The target is the disulfide bond formation protein DsbA from Streptomyces.

Target sequence: MNDSSTARPAPVVLEVWCDLQCPDCRDALADLRALRARYGDRLEPRLRHFPLEKNKHAFAAAQAAEEAAEQGAAWPYVEAVLGRVEELNRGGEDFLVSVARELGLDAEEFDTALIDGRHILIVDADQAEGKAIGVTGTPTYVIGGERLDGGKSQEGLRGRIEEIADRLLAERA

Starting nanobody (VHH), numbered sequentially along the chain: EVQLVESGGGLVQAGESLRLSCAASGSISSLIYMGWYRQPPGKQREGVAAIISSDITRYAESVKGRFAISKANAKNTVYLQMNSLRPEDTAVYYCKVKDDTGYYWGQGTQVTVSS

Folding the sequences together gives this model.
Amino acid sequence: MNDSSTARPAPVVLEVWCDLQCPDCRDALADLRALRARYGDRLEPRLRHFPLEKNKHAFAAAQAAEEAAEQGAAWPYVEAVLGRVEELNRGGEDFLVSVARELGLDAEEFDTALIDGRHILIVDADQAEGKAIGVTGTPTYVIGGERLDGGKSQEGLRGRIEEIADRLLAERA
Amino acid sequence: EVQLVESGGGLVQAGESLRLSCAASGSISSLIYMGWYRQPPGKQREGVAAIISSDITRYAESVKGRFAISKANAKNTVYLQMNSLRPEDTAVYYCKVKDDTGYYWGQGTQVTVSS
Repeated sequence: MNDSSTARPAPVVLEVWCDLQCPDCRDALADLRALRARYGDRLEPRLRHFPLEKNKHAFAAAQAAEEAAEQGAAWPYVEAVLGRVEELNRGGEDFLVSVARELGLDAEEFDTALIDGRHILIVDADQAEGKAIGVTGTPTYVIGGERLDGGKSQEGLRGRIEEIADRLLAERA
Repeated sequence: EVQLVESGGGLVQAGESLRLSCAASGSISSLIYMGWYRQPPGKQREGVAAIISSDITRYAESVKGRFAISKANAKNTVYLQMNSLRPEDTAVYYCKVKDDTGYYWGQGTQVTVSS
């Protein structure tokens, strides 16, 4: 049976390597919203953890984002934390748990998750991959095997992502 | 909805090996993370091994050099090879996977290591 023409092509994956205590990653959210609006289900953004050593609470924030993913609210949690980086700086883990409570998530489970280390291995694995592929700052984008450094927002950066996405989608059509 | 089916658990003597498998079924579109967790009797669940889509692996210190995680992406299956088993490895072992919609857990498989 020759039915391959009816299969929907796999989405283009856009990896976003982020430190959740990094203000530049907050600024990247606007670009992600625009890309999702343009491509819909044809573009799949994936958060990749790259907590920078200088950011005291970034590793805990990455673990908290994974707990939010466990509870079905990954992107709303990430957006809330990045939108309030100054509160993370002051409040640390207490702030991370308070955001979970504000979003209606199980805050008691969040508190336990930050203590029992259940997410350490996935965050550590992400960080190791980021280093291996040359990530040195955040945000960093990976699409179609190409790494794009976006430590400061640039208008042309979204255009470059769109150019690559359009090429990959055309090649899959 | 994603379902996970673990297999390969059982009763073995110290020093023997077991291989656990976890096959994902249902509407899993891609695997970002695959891992094994265990809950020893009377203790909290703890991470054992993890593998991500790029094949980077991480292990709990207590199992390094004895356990090996691997995957077969075409089958959405993750494996845990457990060598040189010890009585302290006795636990219910759980498979955990992540895709773009969230995390999914298996029901667990019992591993019992007698001295």

All structures and binding outcomes described here come from computation, not measurement.

## Round 1: Ile56Asp

What does Ile56Asp do in the binder's CDR2? The predicted effect is negative, and the starting design remains the incumbent. Ile56 lies against Ala125, Ala128 and Glu129 on a target helix, whereas the aspartate variant cannot be placed reliably. A carboxylate is probably a poor partner for alanine methyl groups and a glutamate of the same charge.

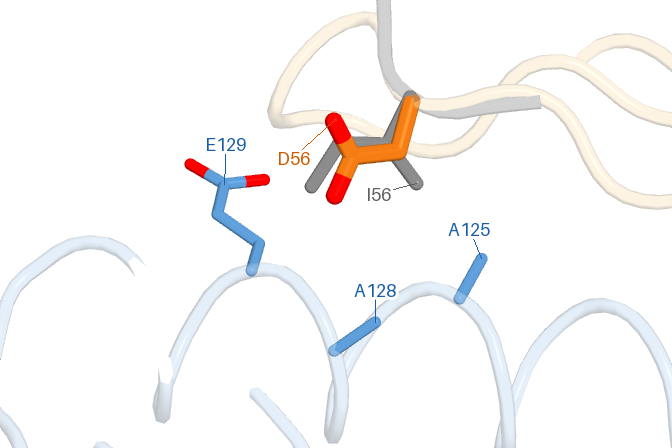
Ile56Asp, overlaid on the earlier design's pose, with the old side chain in gray, the new one in orange and the target's Ala125, Ala128 and Glu129 in blue. The close-ups each come from a single predicted structure, whose polar contacts are dashed; the text counts only contacts that most of the models share.

## Round 2: Arg58Lys

How does Arg58Lys, also in CDR2, fare? It ranks about level with the incumbent and is not kept. Arg58 forms a salt bridge with the target's Asp124 and touches Ala125. Lysine touches both without making the bridge, and the binder's Ile56 loses contact with Ala125. The bridge therefore seems to contribute little.

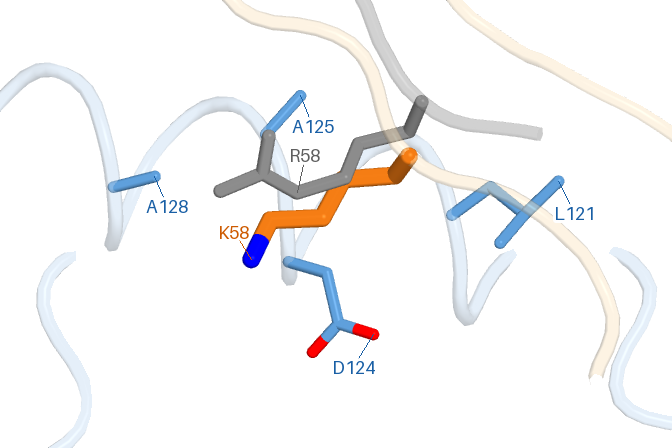
Arg58Lys with the target's Leu121, Asp124, Ala125 and Ala128.

## Round 3: Asp100Ser

What follows from Asp100Ser in CDR3? The modelled interface improves, and this variant becomes the incumbent. Asp100 sits against Glu44 on a target strand, bringing negative charges together. Serine keeps the contact without the charge, which plausibly relieves repulsion. The gain comes even though the binder's Arg58 loses its salt bridge to the target's Asp124.

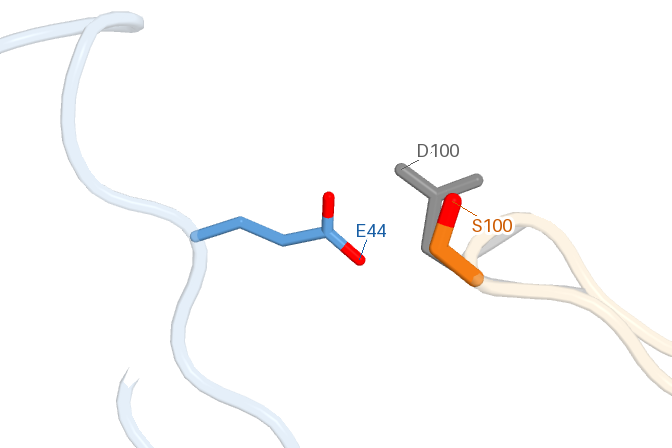
Asp100Ser beside the target's Glu44.

## Round 4: Tyr33Phe

Does Tyr33Phe in CDR1 make a difference? It is predicted to boost binding and is carried forward alongside Ser100. Both rings rest against the target's Ile122, so the contacts alone do not explain the gain. Tyrosine's hydroxyl makes no hydrogen bond to the target, and a wholly nonpolar ring may better suit this hydrophobic neighbour.

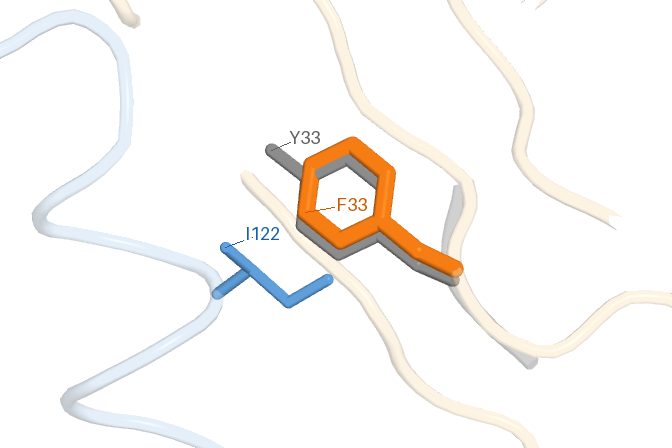
Tyr33Phe beside the target's Ile122.

## Round 5: Ser30Asp

What comes of Ser30Asp in CDR1? The ranking hardly moves, so serine stays. Ser30 only grazes the target's Arg46, and aspartate finds no lasting partner despite its complementary charge. The binder's Ser54 also stops nestling against the target's Glu129. Position 30 appears too peripheral to support a salt bridge.

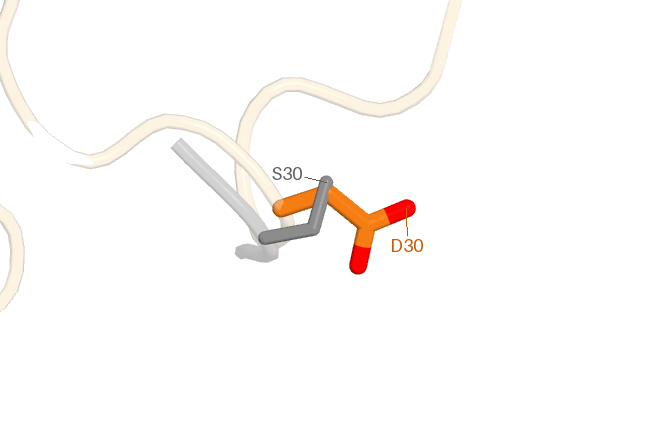
Ser30Asp, with no target residue near enough to be drawn.

## Round 6: Ser100Gly

How does Ser100Gly in CDR3 compare with the incumbent? It brings a predicted loss and is dropped. Serine sits against the target's Glu44, while glycine scarcely reaches it. Removing the side chain gives up that contact and may loosen the loop, so being uncharged does not seem to be enough here.

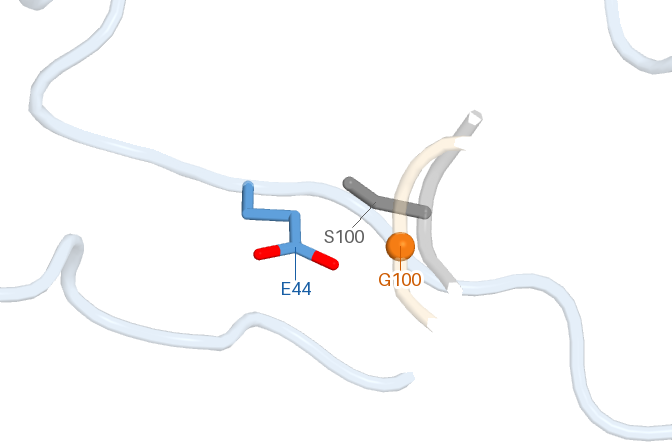
Ser100Gly beside the target's Glu44.

## Round 7: Ile32Trp

What happens with Ile32Trp in CDR1? Predicted binding is essentially unchanged, and the incumbent stands. Isoleucine and tryptophan both lean on Arg46 in a target strand. An indole can stack favorably with arginine, but here the larger side chain gains no new partner. The position appears to tolerate bulk without rewarding it.

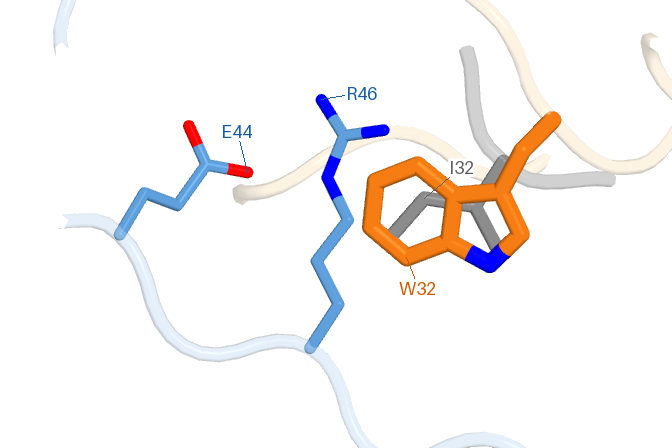
Ile32Trp with the target's Glu44 and Arg46.

## Round 8: Lys98Val

What is the effect of Lys98Val in CDR3? The variant ranks far worse and is discarded. Lys98 forms a salt bridge with Glu66 on a target helix, and with valine the model finds no dependable binding arrangement. Short and nonpolar, valine offers neither the reach nor the charge of lysine, which likely leaves that glutamate poorly matched.

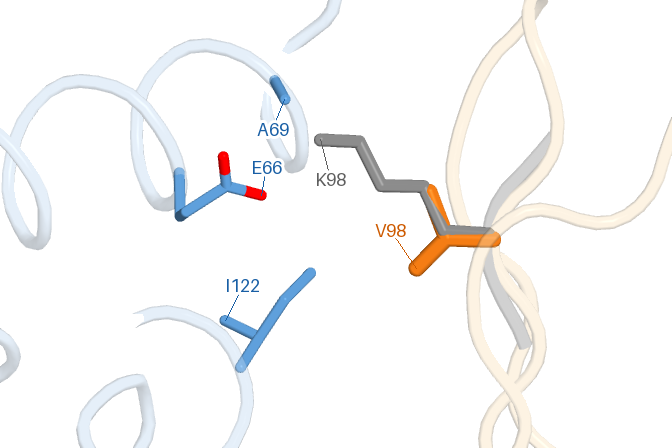
Lys98Val, overlaid on the earlier design's pose, with the target's Glu66, Ala69 and Ile122.

## Round 9: Lys98Tyr

And what about Lys98Tyr at the same CDR3 position? It is predicted to diminish binding greatly, so lysine stays. Tyrosine is long and can donate a hydrogen bond, but it cannot reproduce the salt bridge to the target's Glu66, and the placement of the binder is again uncertain. Together with valine, it suggests that the positive charge matters.

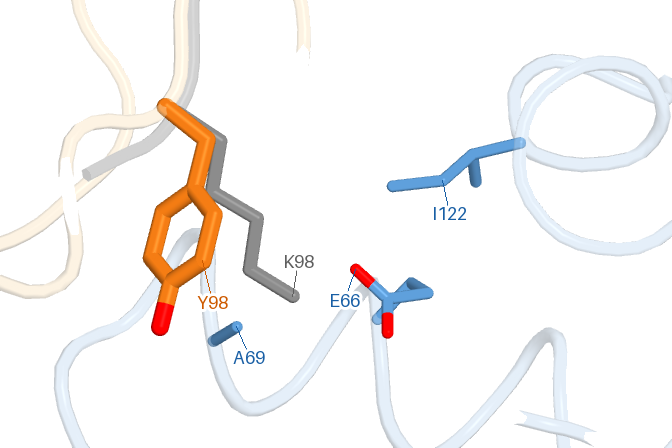
Lys98Tyr, overlaid on the earlier design's pose, with the target's Glu66, Ala69 and Ile122.

## Round 10: Ser100Asn

Where does Ser100Asn in CDR3 leave the design? The predicted effect is neutral, and serine is retained. Asparagine touches the target's Glu44 just as serine does. It resembles the original aspartate in size but has no charge, which supports the inference that this position prefers a neutral side chain able to reach the glutamate.

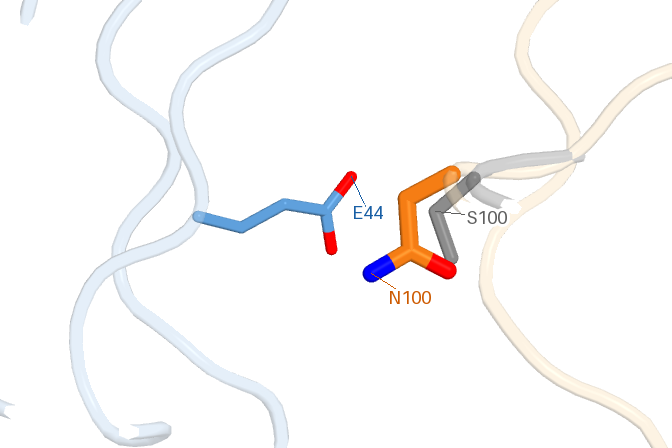
Ser100Asn beside the target's Glu44.

## Round 11: Ile56Leu

How does the design respond to Ile56Leu in CDR2? The modelled interface deteriorates sharply, and the substitution is set aside. Leucine meets the same target residues as isoleucine, Ala125, Ala128 and Glu129, although the binder's Ser54 no longer fits snugly against Glu129. That small change hardly explains so large a loss. Isoleucine's branching near the backbone, which both leucine and aspartate lack, may matter for the local fit.

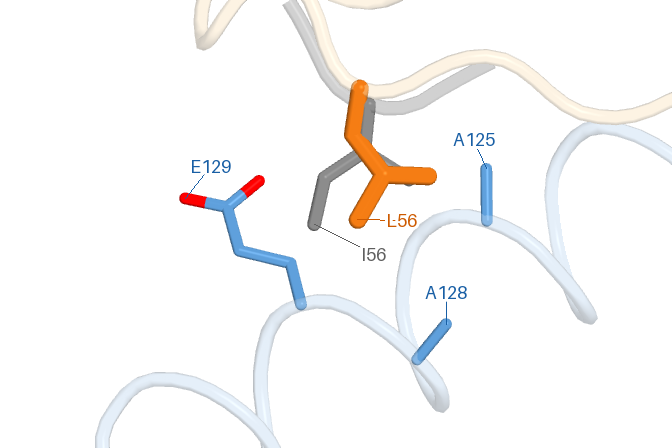
Ile56Leu with the target's Ala125, Ala128 and Glu129.

## Round 12: Arg58Ser

What does Arg58Ser in CDR2 bring? The result is a predicted gain, and the new incumbent carries Ser58 with Phe33 and Ser100. Arginine by now lies along the target's Leu121, Asp124 and Ala125 without a salt bridge. Serine touches only Leu121 but makes a hydrogen bond to its backbone. A compact polar side chain may let the binder settle against this helix more comfortably than a long, flexible one.

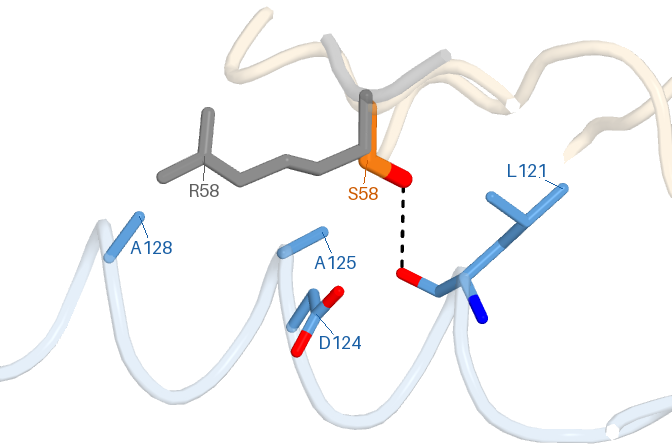
Arg58Ser with the target's Leu121, Asp124, Ala125 and Ala128.

## Round 13: Ser58Ile

What changes with Ser58Ile in CDR2? The predicted effect is strongly negative, so Ser58 remains. Isoleucine spreads over the target's Leu121, Asp124 and Ala125, but its side chain cannot make the hydrogen bond to the Leu121 backbone.

Elsewhere, the binder's Phe33 and Gln44 pick up the target's Leu121 and Asp116, respectively, while its Ile56 and Tyr103 lose the target's Ala125 and Ala69. Such scattered changes suggest that the extra bulk shifts the whole binder.

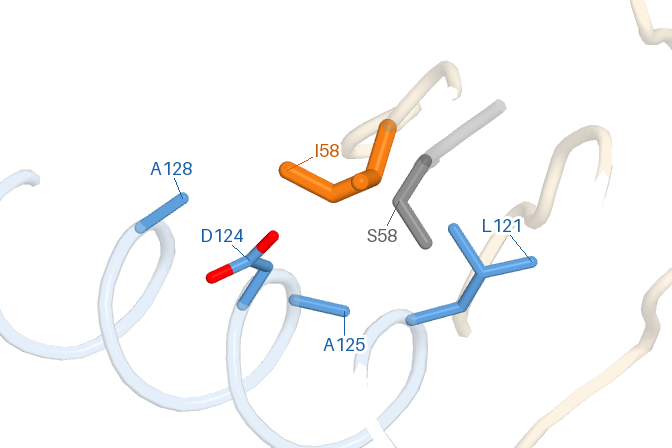
Ser58Ile with the target's Leu121, Asp124, Ala125 and Ala128.

## Round 14: Ser58Asn

How does Ser58Asn turn out at this CDR2 site? It ranks much worse than the incumbent and is not adopted. Like serine, asparagine touches the target's Leu121 and hydrogen-bonds to its backbone, so the contacts leave the loss unexplained. The bond alone is evidently insufficient, and serine's small size may be part of its advantage.

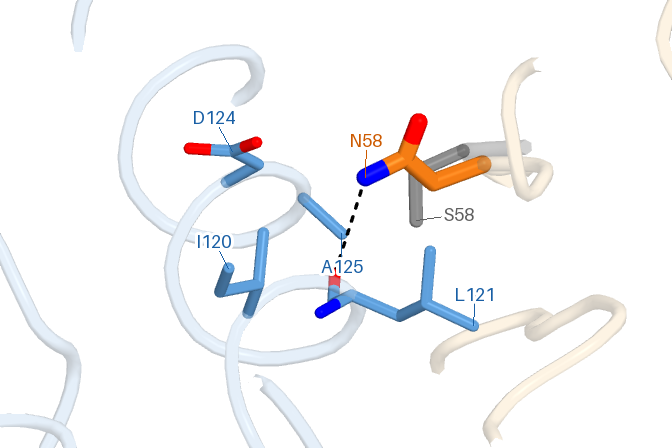
Ser58Asn with the target's Ile120, Leu121, Asp124 and Ala125.

## Round 15: Thr101Arg

Does Thr101Arg in CDR3 alter the ranking? There is no appreciable change, and threonine stays. Neither side chain keeps up any contact with the target. Although the target's binding surface is rich in acidic residues, an added positive charge seems to do little without a partner in reach.

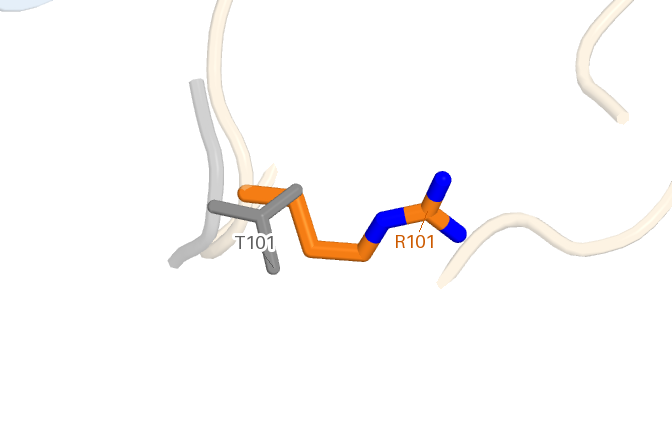
Thr101Arg, with no target residue near enough to be drawn.

## Round 16: Tyr103Trp

What results from Tyr103Trp in CDR3? A large predicted loss leaves the incumbent in place. Tyr103 hydrogen-bonds to the target's Glu66 and rests against Ala69 and Glu70. Tryptophan preserves these interactions and also reaches the target's Ile122.

Meanwhile, the binder's Phe33 gains contact with the target's Leu121, and Ser58 loses its hydrogen bond to that residue's backbone. The larger ring may nudge the binder out of position, costing more than the added contacts repay.

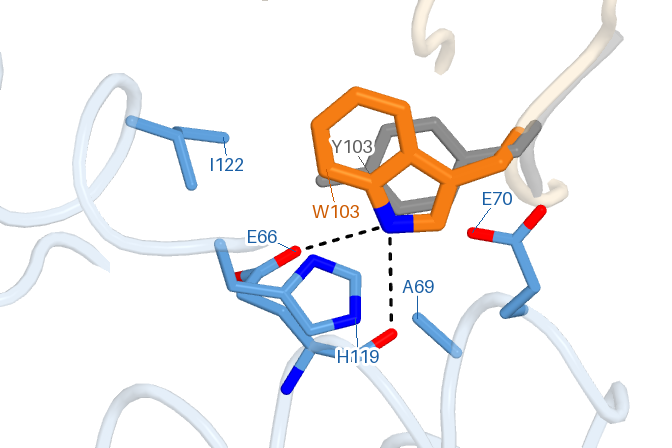
Tyr103Trp with the target's Glu66, Ala69, Glu70, His119 and Ile122.

## Round 17: Ser54His

What does Ser54His do in CDR2? Predicted binding diminishes steeply, and serine is kept. Ser54 both hydrogen-bonds to the target's Glu129 and sits closely against it. Histidine retains only the hydrogen bond, and the binder's Ser53 adds one to the same glutamate. However, Ser58 loses both its bond and its contact with the target's Leu121, suggesting that the ring displaces CDR2 along the helix.

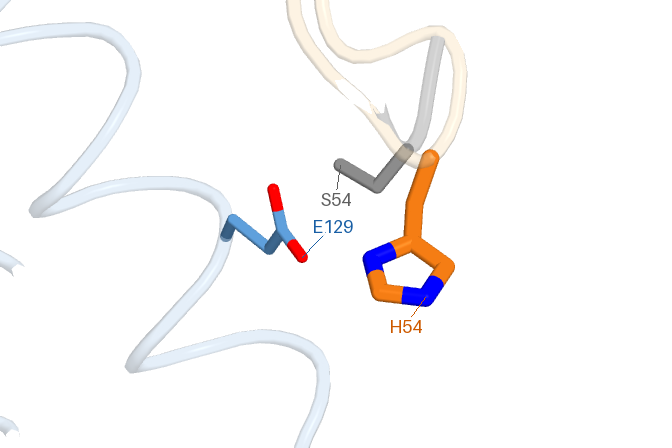
Ser54His beside the target's Glu129.

## The resulting design

The best design overall is the incumbent from round 12, combining Tyr33Phe, Arg58Ser and Asp100Ser. It ranks far better than the starting nanobody, and its interface is modelled with confidence.

Final sequence: EVQLVESGGGLVQAGESLRLSCAASGSISSLIFMGWYRQPPGKQREGVAAIISSDITSYAESVKGRFAISKANAKNTVYLQMNSLRPEDTAVYYCKVKDSTGYYWGQGTQVTVSS

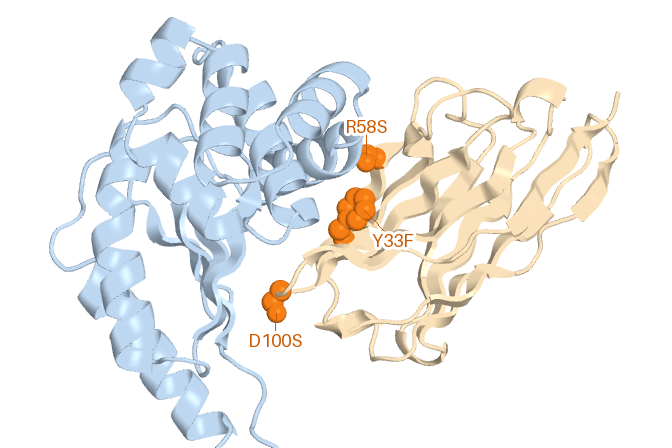
The whole final complex, with the target in pale blue, the binder in pale orange and the side chains that differ from the start as orange spheres.

## What this target wants from a binder

At the target's Glu66 and Glu70, the predictions favor positive charges and hydrogen-bond donors. The binder's Lys98 and Tyr103 engage Glu66, and neither does well when replaced. Lys96 and Trp105 engage Glu70, though their importance is untested.

Along the target helix from Leu121 to Glu129, the predictions favor closely fitting side chains: a nonpolar Phe33 against Ile122, a branched Ile56 against Ala125 and Glu129, and small serines at 54 and 58 that hydrogen-bond to Glu129 and the Leu121 backbone. The binder's Ala50 and Ile52 complete this surface, and its Tyr37 bonds to the backbone of the target's Arg118, all three unvaried here. Next to the target's Glu44, binder position 100 does best with a neutral polar residue such as serine or asparagine.

The predictions argue against aspartate at binder positions 56 and 100, glycine at 100, leucine at 56, loss of the charge at 98, and larger side chains than those retained at 54, 58 and 103. Added charge at 30 or 101 and added bulk at 32 bring no predicted benefit.